Q: The target is an ArsR family transcriptional regulator from Rhodobacterales: MKENAAQAAAFLKVLAHEGRLMILCHLGAGERSVGELEALLDMRQAAVSQMLARLREEGFVKTRRDGKTIYYALNDGKAAHVIELLYSLFCEPDH

The starting nanobody, numbered sequentially like the target, is: QVQLQESGGGLVQAGGSLRLSCAVSGIRSYTGNMYWYRQAPGKQRELVAIIRANDNTEYADSAKGRFTISRDNTKNTVYLQMDNLKPEDTAVYYCNAEWFLRDYWGQGTQVTVSS

Folding the sequences together gives this model.
């Protein structure tokens, strides 16, 4: 019980960041490059890259290279499930 | 509850054109990957076209130069424009979507191309 709660809390701490949440929400719809995420979030490349690095370190995203472009995608089913729930509660609350 | 509904199928003469639609419901705006598959009688379902979340498109060899996938995010709808249709294009066409690592499928729409 105590070890499981600590693990869940650590998981939630990674998600407790507006920018990282927005990245994960956009990745729910499929893989995206850093440039696509910059445009979607209206943020600088350095900020997006830093947030992606944190998510990748924690195992929440994975990468795929297509030529010179690196794409990020959701990697973790637990994260996908949690972010989908948050999306339904805050972005589409009536259904 | 993401739901997909295909429309636009029908009977057409060889050389003709059809535009298939895939309407997405159950969410306000769907901008993810969308796929068109088809399945002819007695054959396995095969991929026809992809439009990715970044709007890049990919086509099966059998569709290149004749089919165009596109989307209208204001209508939450993905299209497959099929030109220069051939009898071998006869199949049930399905759209497919991924949403938070889950797959969703439509019911399919019949396309029949007569010679």

A: Every structure and binding outcome here is computed, not measured.

Q: What does Y30M/N33L/L101K do to the binder's CDR1 and CDR3?

A: The starting design has no reliable pose, so the old contacts are unknown. Predicted affinity rises, and this mutant becomes the working design. Leu33 forms a backbone hydrogen bond with target Ala29 and rests against Glu31. Lys101, though near the target's like-charged Lys62, forms a salt bridge with Asp76, hydrogen-bonds to the Leu74 backbone and touches Ala80. Met30 makes no lasting contact. The new bonds plausibly anchor both loops, but no mutation is isolated.

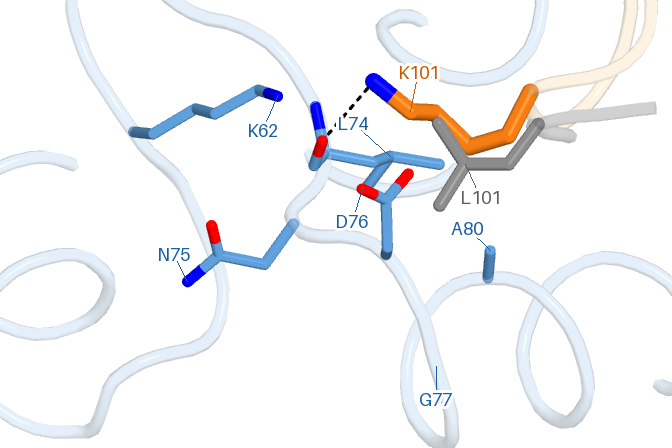
L101K beside target Lys62, Leu74, Asp76 and Ala80, with the old side chain gray, the new one orange and target residues blue. These views use one predicted model apiece and draw its polar contacts as dashes; the discussion ignores those that don't recur across predictions.

Q: And L33N/E98V/W99F?

A: Leu33 holds target Ala29 and Glu31, Glu98 grazes target Gly28 through Gly30, and Trp99 lies against target Gly28, Ala29 and Tyr87. Predicted affinity falls sharply. No dependable pose remains, perhaps because binder positions 33 and 99 both lose nonpolar surface.

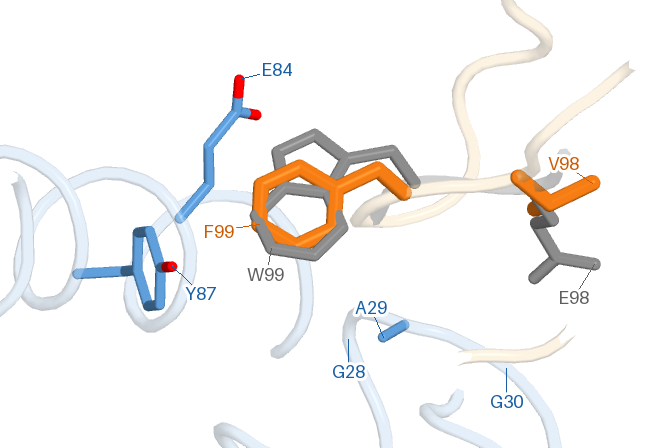
W99F/E98V near target Gly28, Ala29, Gly30 and Tyr87.

Q: What about T31F/L33N/K101S?

A: Thr31 has a backbone hydrogen bond to target Arg32, while Leu33 and Lys101 engage target Ala29 and Asp76, respectively. The mutant comes out behind in the prediction. Its placement is uncertain, but short, neutral serine cannot replace lysine's salt bridge.

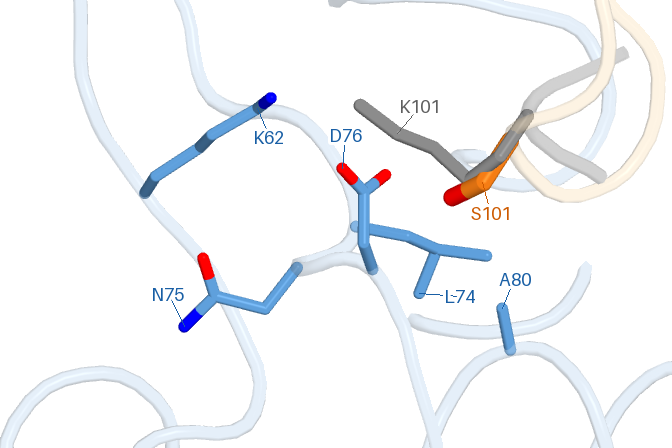
K101S near target Leu74, Asp76 and Ala80.

Q: How does T31V/R52L fare?

A: Thr31 bonds to target Arg32. Arg52, in CDR2, pairs with target Glu31 and leans on Tyr71, near the target's positive Arg64. The combination is predicted to be strongly deleterious, with no clear pose. Losing the salt bridge may outweigh any relief from charge repulsion.

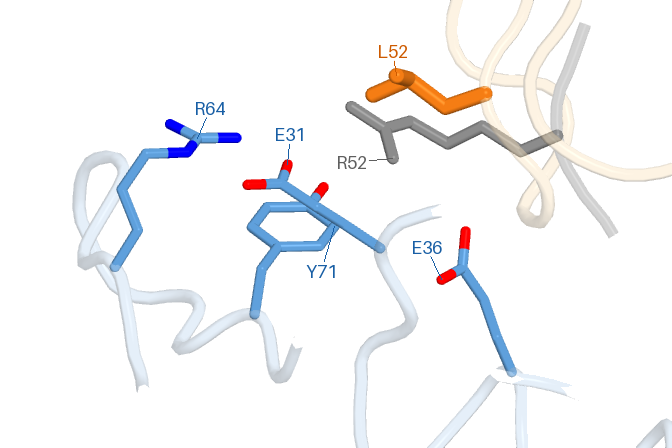
R52L beside target Glu31, Arg64 and Tyr71.

Q: What happens with R28K/E98W/K101N?

A: Arg28 touches target Pro93, Glu98 skims target Gly30, and Lys101 pairs with target Asp76. Predicted affinity falls. New contacts are unresolved; the missing lysine charge or tryptophan's bulk could be responsible.

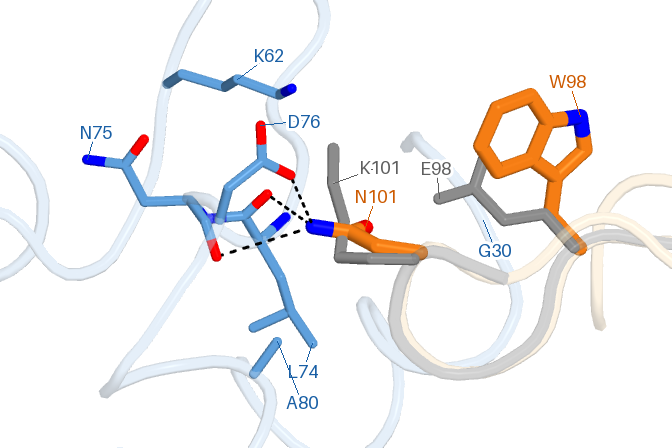
K101N/E98W near target Gly30, Leu74 and Asp76.

Q: And L33I/E58S?

A: Leu33 meets target Ala29 and Glu31, whereas Glu58 has no regular partner. This mutant comes out behind in the prediction and lacks a settled pose. Isoleucine branches closer to the backbone and might disturb its hydrogen bond, although E58S could also matter.

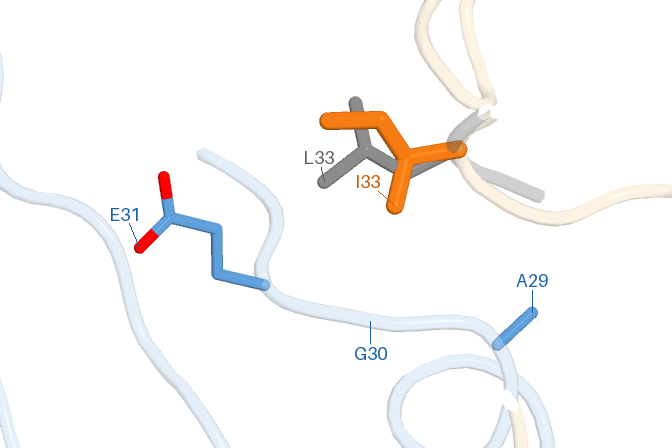
L33I, overlaid on the earlier pose, beside target Ala29, Gly30 and Glu31.

Q: What does E98S/F100N do?

A: Glu98 makes only glancing contact, but Phe100 shares a backbone hydrogen bond with target Gly28 and nestles among target Leu74, Ile83, Glu84 and Tyr87. Predicted affinity falls steeply, leaving no trustworthy pose. Small, polar asparagine probably suits that largely hydrophobic patch poorly.

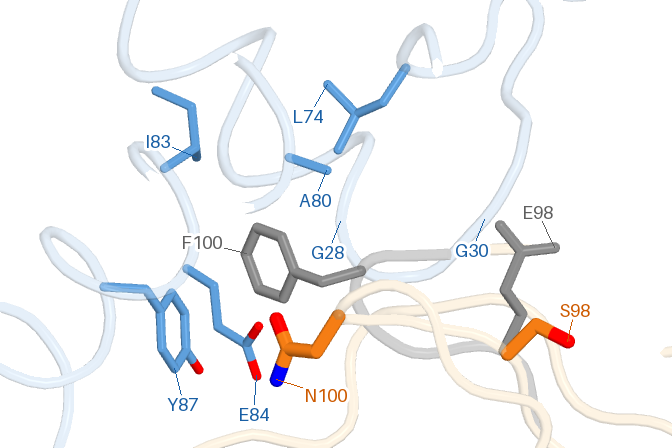
F100N/E98S, overlaid on the earlier pose, near target Gly28, Leu74, Ile83 and Tyr87.

Q: What about T31F/A53R?

A: Thr31 bonds to target Arg32, and Ala53 sits against target Glu36 and Leu40. The prediction puts this mutant far behind. Its pose is undetermined, but both replacements are much larger, so crowding is plausible.

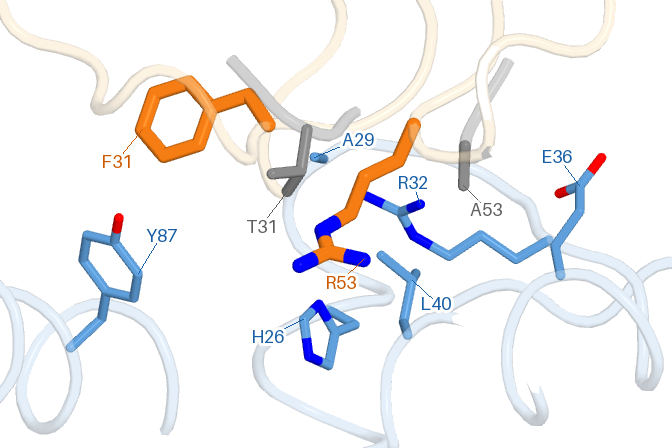
A53R/T31F, overlaid on the earlier pose, near target Arg32, Glu36 and Leu40.

Q: How does R28F/L33V/E58D compare?

A: Arg28 contacts target Pro93, Leu33 contacts target Ala29 and Glu31, and Glu58 has no steady partner. The set is predicted to be strongly deleterious, with no reliable placement. Valine, like isoleucine and asparagine, may fail to reproduce leucine's fit, though each comes with other mutations.

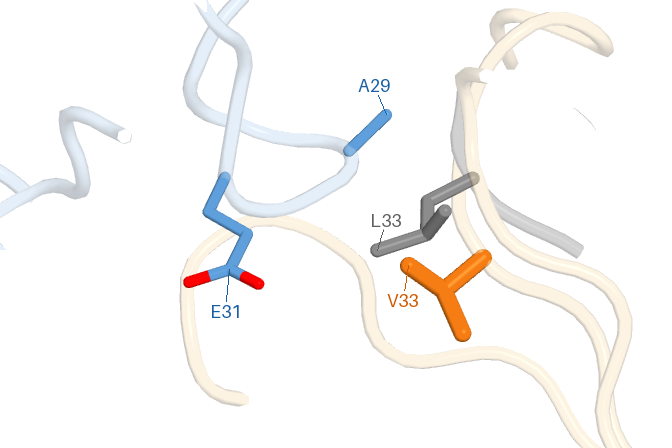
L33V beside target Ala29 and Glu31.

Q: And T31F/A53R/W99F?

A: Thr31 and Ala53 meet the target's Arg32, Glu36 and Leu40, while Trp99 covers its Gly28, Ala29 and Tyr87. Predicted affinity falls a long way, and the pose is unresolved. A smaller ring at binder position 99 does not rescue the bulky pair.

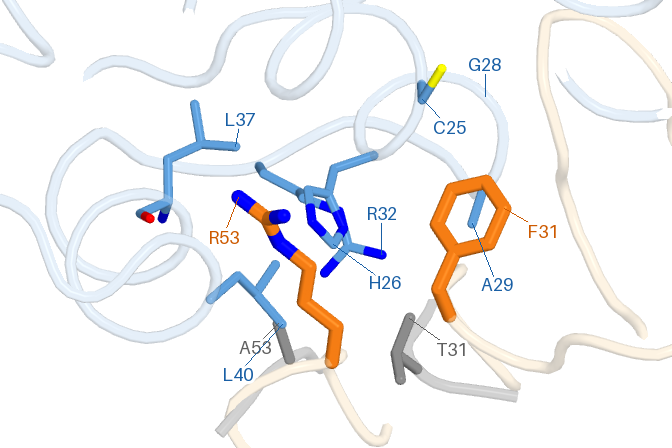
A53R/T31F, overlaid on the earlier pose, near target Ala29, Arg32 and Leu40.

Q: What comes of R52W/W99I?

A: Arg52 pairs with target Glu31, and Trp99 spans target Gly28, Ala29 and Tyr87. This mutant lands far behind in the prediction, without a convincing pose. The likely costs are a lost salt bridge and the loss of a broad, flat ring in CDR3.

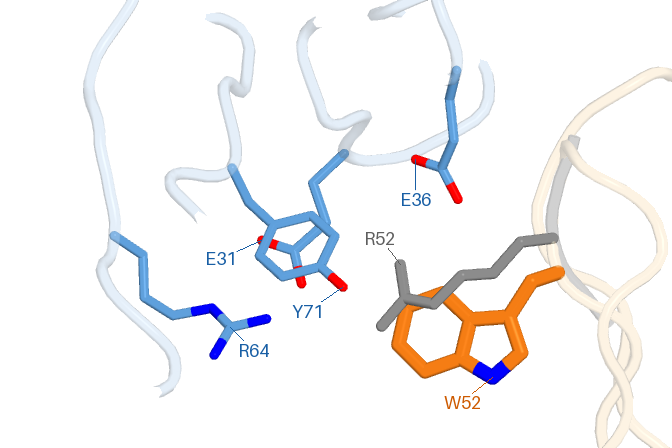
R52W beside target Glu31, Arg64 and Tyr71.

Q: And E98S/W99R?

A: Both old residues lie by target Gly28 and Ala29, Glu98 only loosely. The pair is predicted to be highly deleterious. New contacts cannot be assigned, but flexible, charged arginine seems a poor substitute for tryptophan's packing.

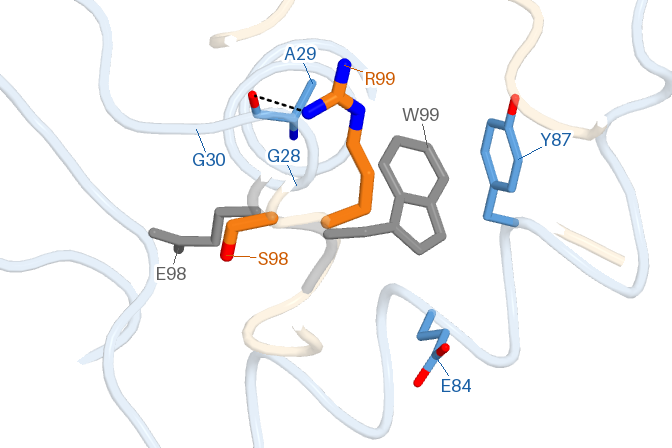
W99R/E98S near target Gly28, Ala29, Glu84 and Tyr87.

Q: What does F100L/K101R do?

A: Phe100 occupies the patch around target Ile83, and Lys101 bonds to target Leu74 and Asp76. Predicted affinity falls sharply, and no firm pose emerges. Since hydrophobicity and charge are preserved, shape probably matters at one or both positions.

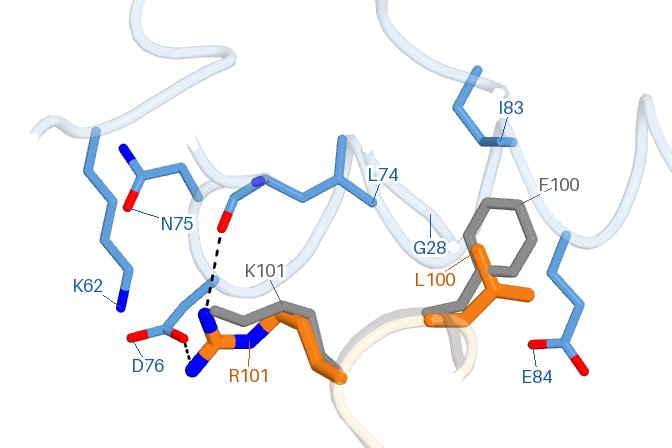
F100L/K101R near target Leu74, Asp76 and Ile83.

Q: How about A53R/E98V/R102N?

A: Ala53 touches target Glu36 and Leu40, Glu98 brushes target Gly30, and Arg102 forms a salt bridge with target Glu84. The mutant comes out far behind in the prediction. With the pose uncertain, crowding in CDR2 and the lost charge pair are both candidate reasons.

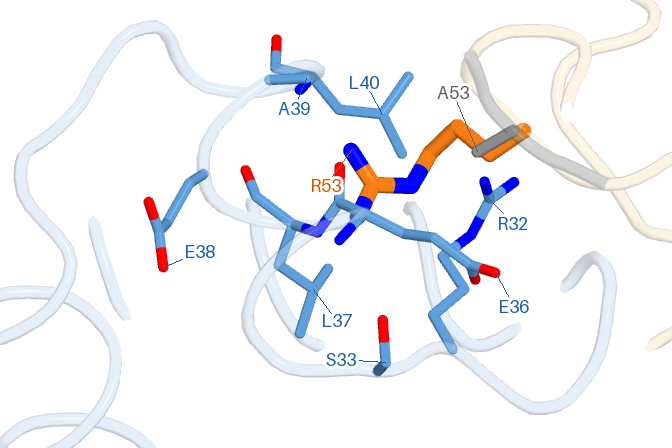
A53R, overlaid on the earlier pose, near target Arg32, Glu36 and Leu40.

Q: And A53S/N56I?

A: Ala53 rests on target Glu36 and Leu40, while Asn56 has no lasting contact. The pair is predicted to be beneficial and joins the working design. Ser53 hydrogen-bonds to target Arg32 and Glu36, and binder Asn54 now touches Glu36. Ile56 finds no steady partner. A small hydroxyl seems to suit these charged neighbors, though its effect is not isolated.

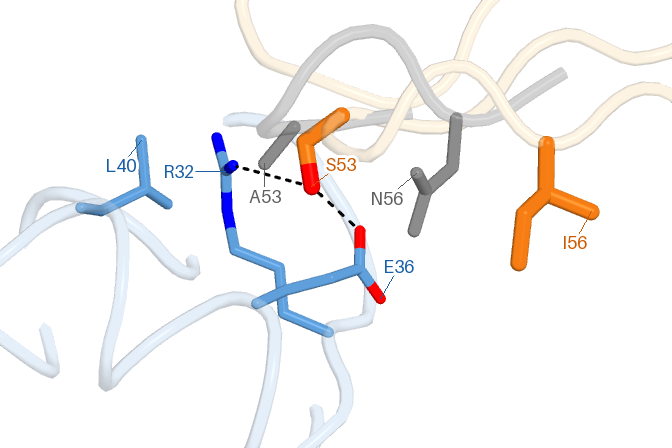
A53S/N56I near target Arg32, Glu36 and Leu40.

Q: What happens with G32N/F100Y?

A: Binder Gly32 lightly touches target Ala29 and Arg32, and Phe100 sits among target Leu74, Ile83 and Tyr87. Predicted affinity falls, with no dependable pose. Tyrosine's hydroxyl may be costly to bury, or asparagine may not fit where glycine does.

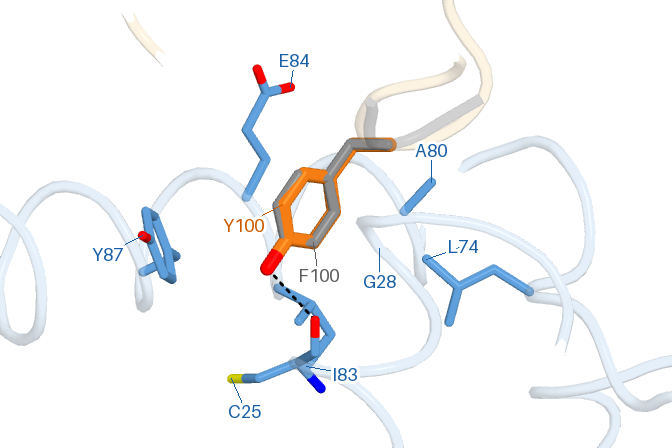
F100Y near target Gly28, Leu74, Ile83 and Tyr87.

Q: What about G26L/T31N?

A: Gly26 has no regular contact, while Thr31 now makes two hydrogen bonds to target Arg32 and touches Leu40. Predicted affinity rises greatly, and both mutations are carried forward. Leu26 grazes target Glu92, and Asn31 keeps only the backbone bond. Binder Asn54 loses its contact, but Met30 now lies against target His26 and Ala29 and gains a backbone hydrogen bond to Arg32. The mutated residues' own contacts do not explain the gain; CDR1 may settle differently.

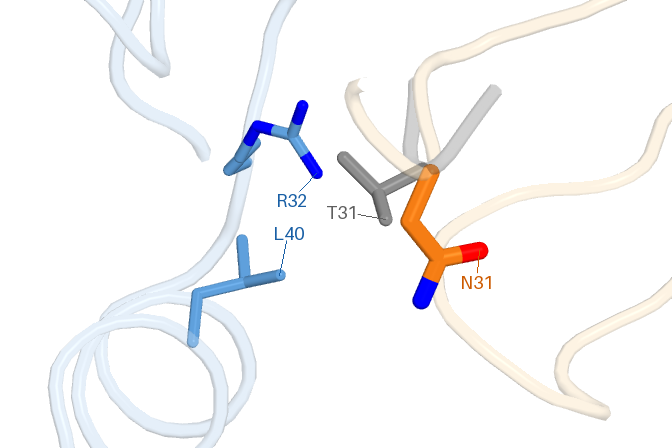
T31N beside target Arg32 and Leu40.

Q: And I56H/F100M?

A: In this working design Ile56 touches target Glu36, and Phe100 holds its hydrophobic patch. The pair is predicted to be strongly deleterious. His56 has no stable contact, and Ser53 stops packing against Glu36. Met100 keeps the backbone bond to target Gly28 and reaches Ala80 but loses Leu74 and Tyr87, while binder Met30 gains target Cys25. Poorer packing in either CDR2 or CDR3 could explain the result.

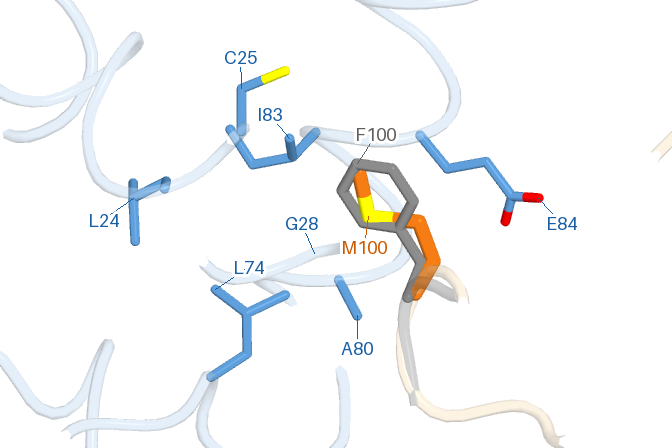
F100M near target Gly28, Leu74, Ala80 and Ile83.

Q: Which design is best overall?

A: The one carrying G26L/Y30M/T31N/N33L/A53S/N56I/L101K, far ahead of the start in the prediction and with a confidently modelled interface: QVQLQESGGGLVQAGGSLRLSCAVSLIRSMNGLMYWYRQAPGKQRELVAIIRSNDITEYADSAKGRFTISRDNTKNTVYLQMDNLKPEDTAVYYCNAEWFKRDYWGQGTQVTVSS

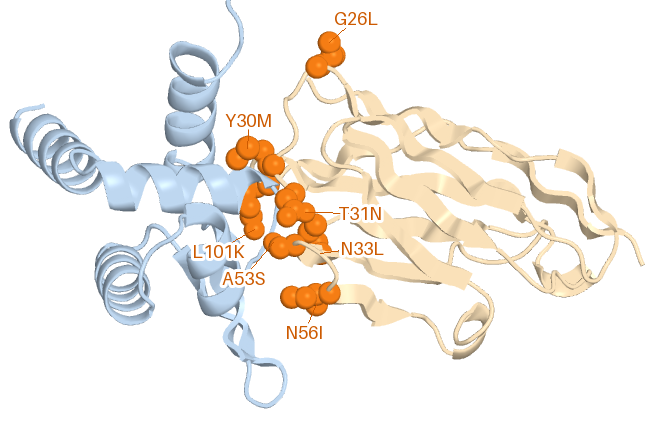
The final complex, with the target pale blue, the binder pale orange and mutated side chains as orange spheres.

Q: What does this target want from a binder?

A: In CDR3, the predictions favor two aromatics followed by two positive charges. Trp99 and Phe100 cover target Gly28, Ala29, Leu74, Ile83 and Tyr87, while Lys101 and Arg102 pair with target Asp76 and Glu84. In CDR1, they favor nonpolar Met30 and Leu33 alongside Asn31, with backbone hydrogen bonds to target Ala29 and Arg32. In CDR2, they favor Arg52 opposite target Glu31, with small, polar Ser53 and nonpolar Ile56 at target Glu36.

They disfavor mutants that put bulk at binder positions 31 or 53, remove salt bridges, or replace Leu33, Trp99 or Phe100, even with similar residues. Because the mutations always come in groups, each single-position preference remains an inference.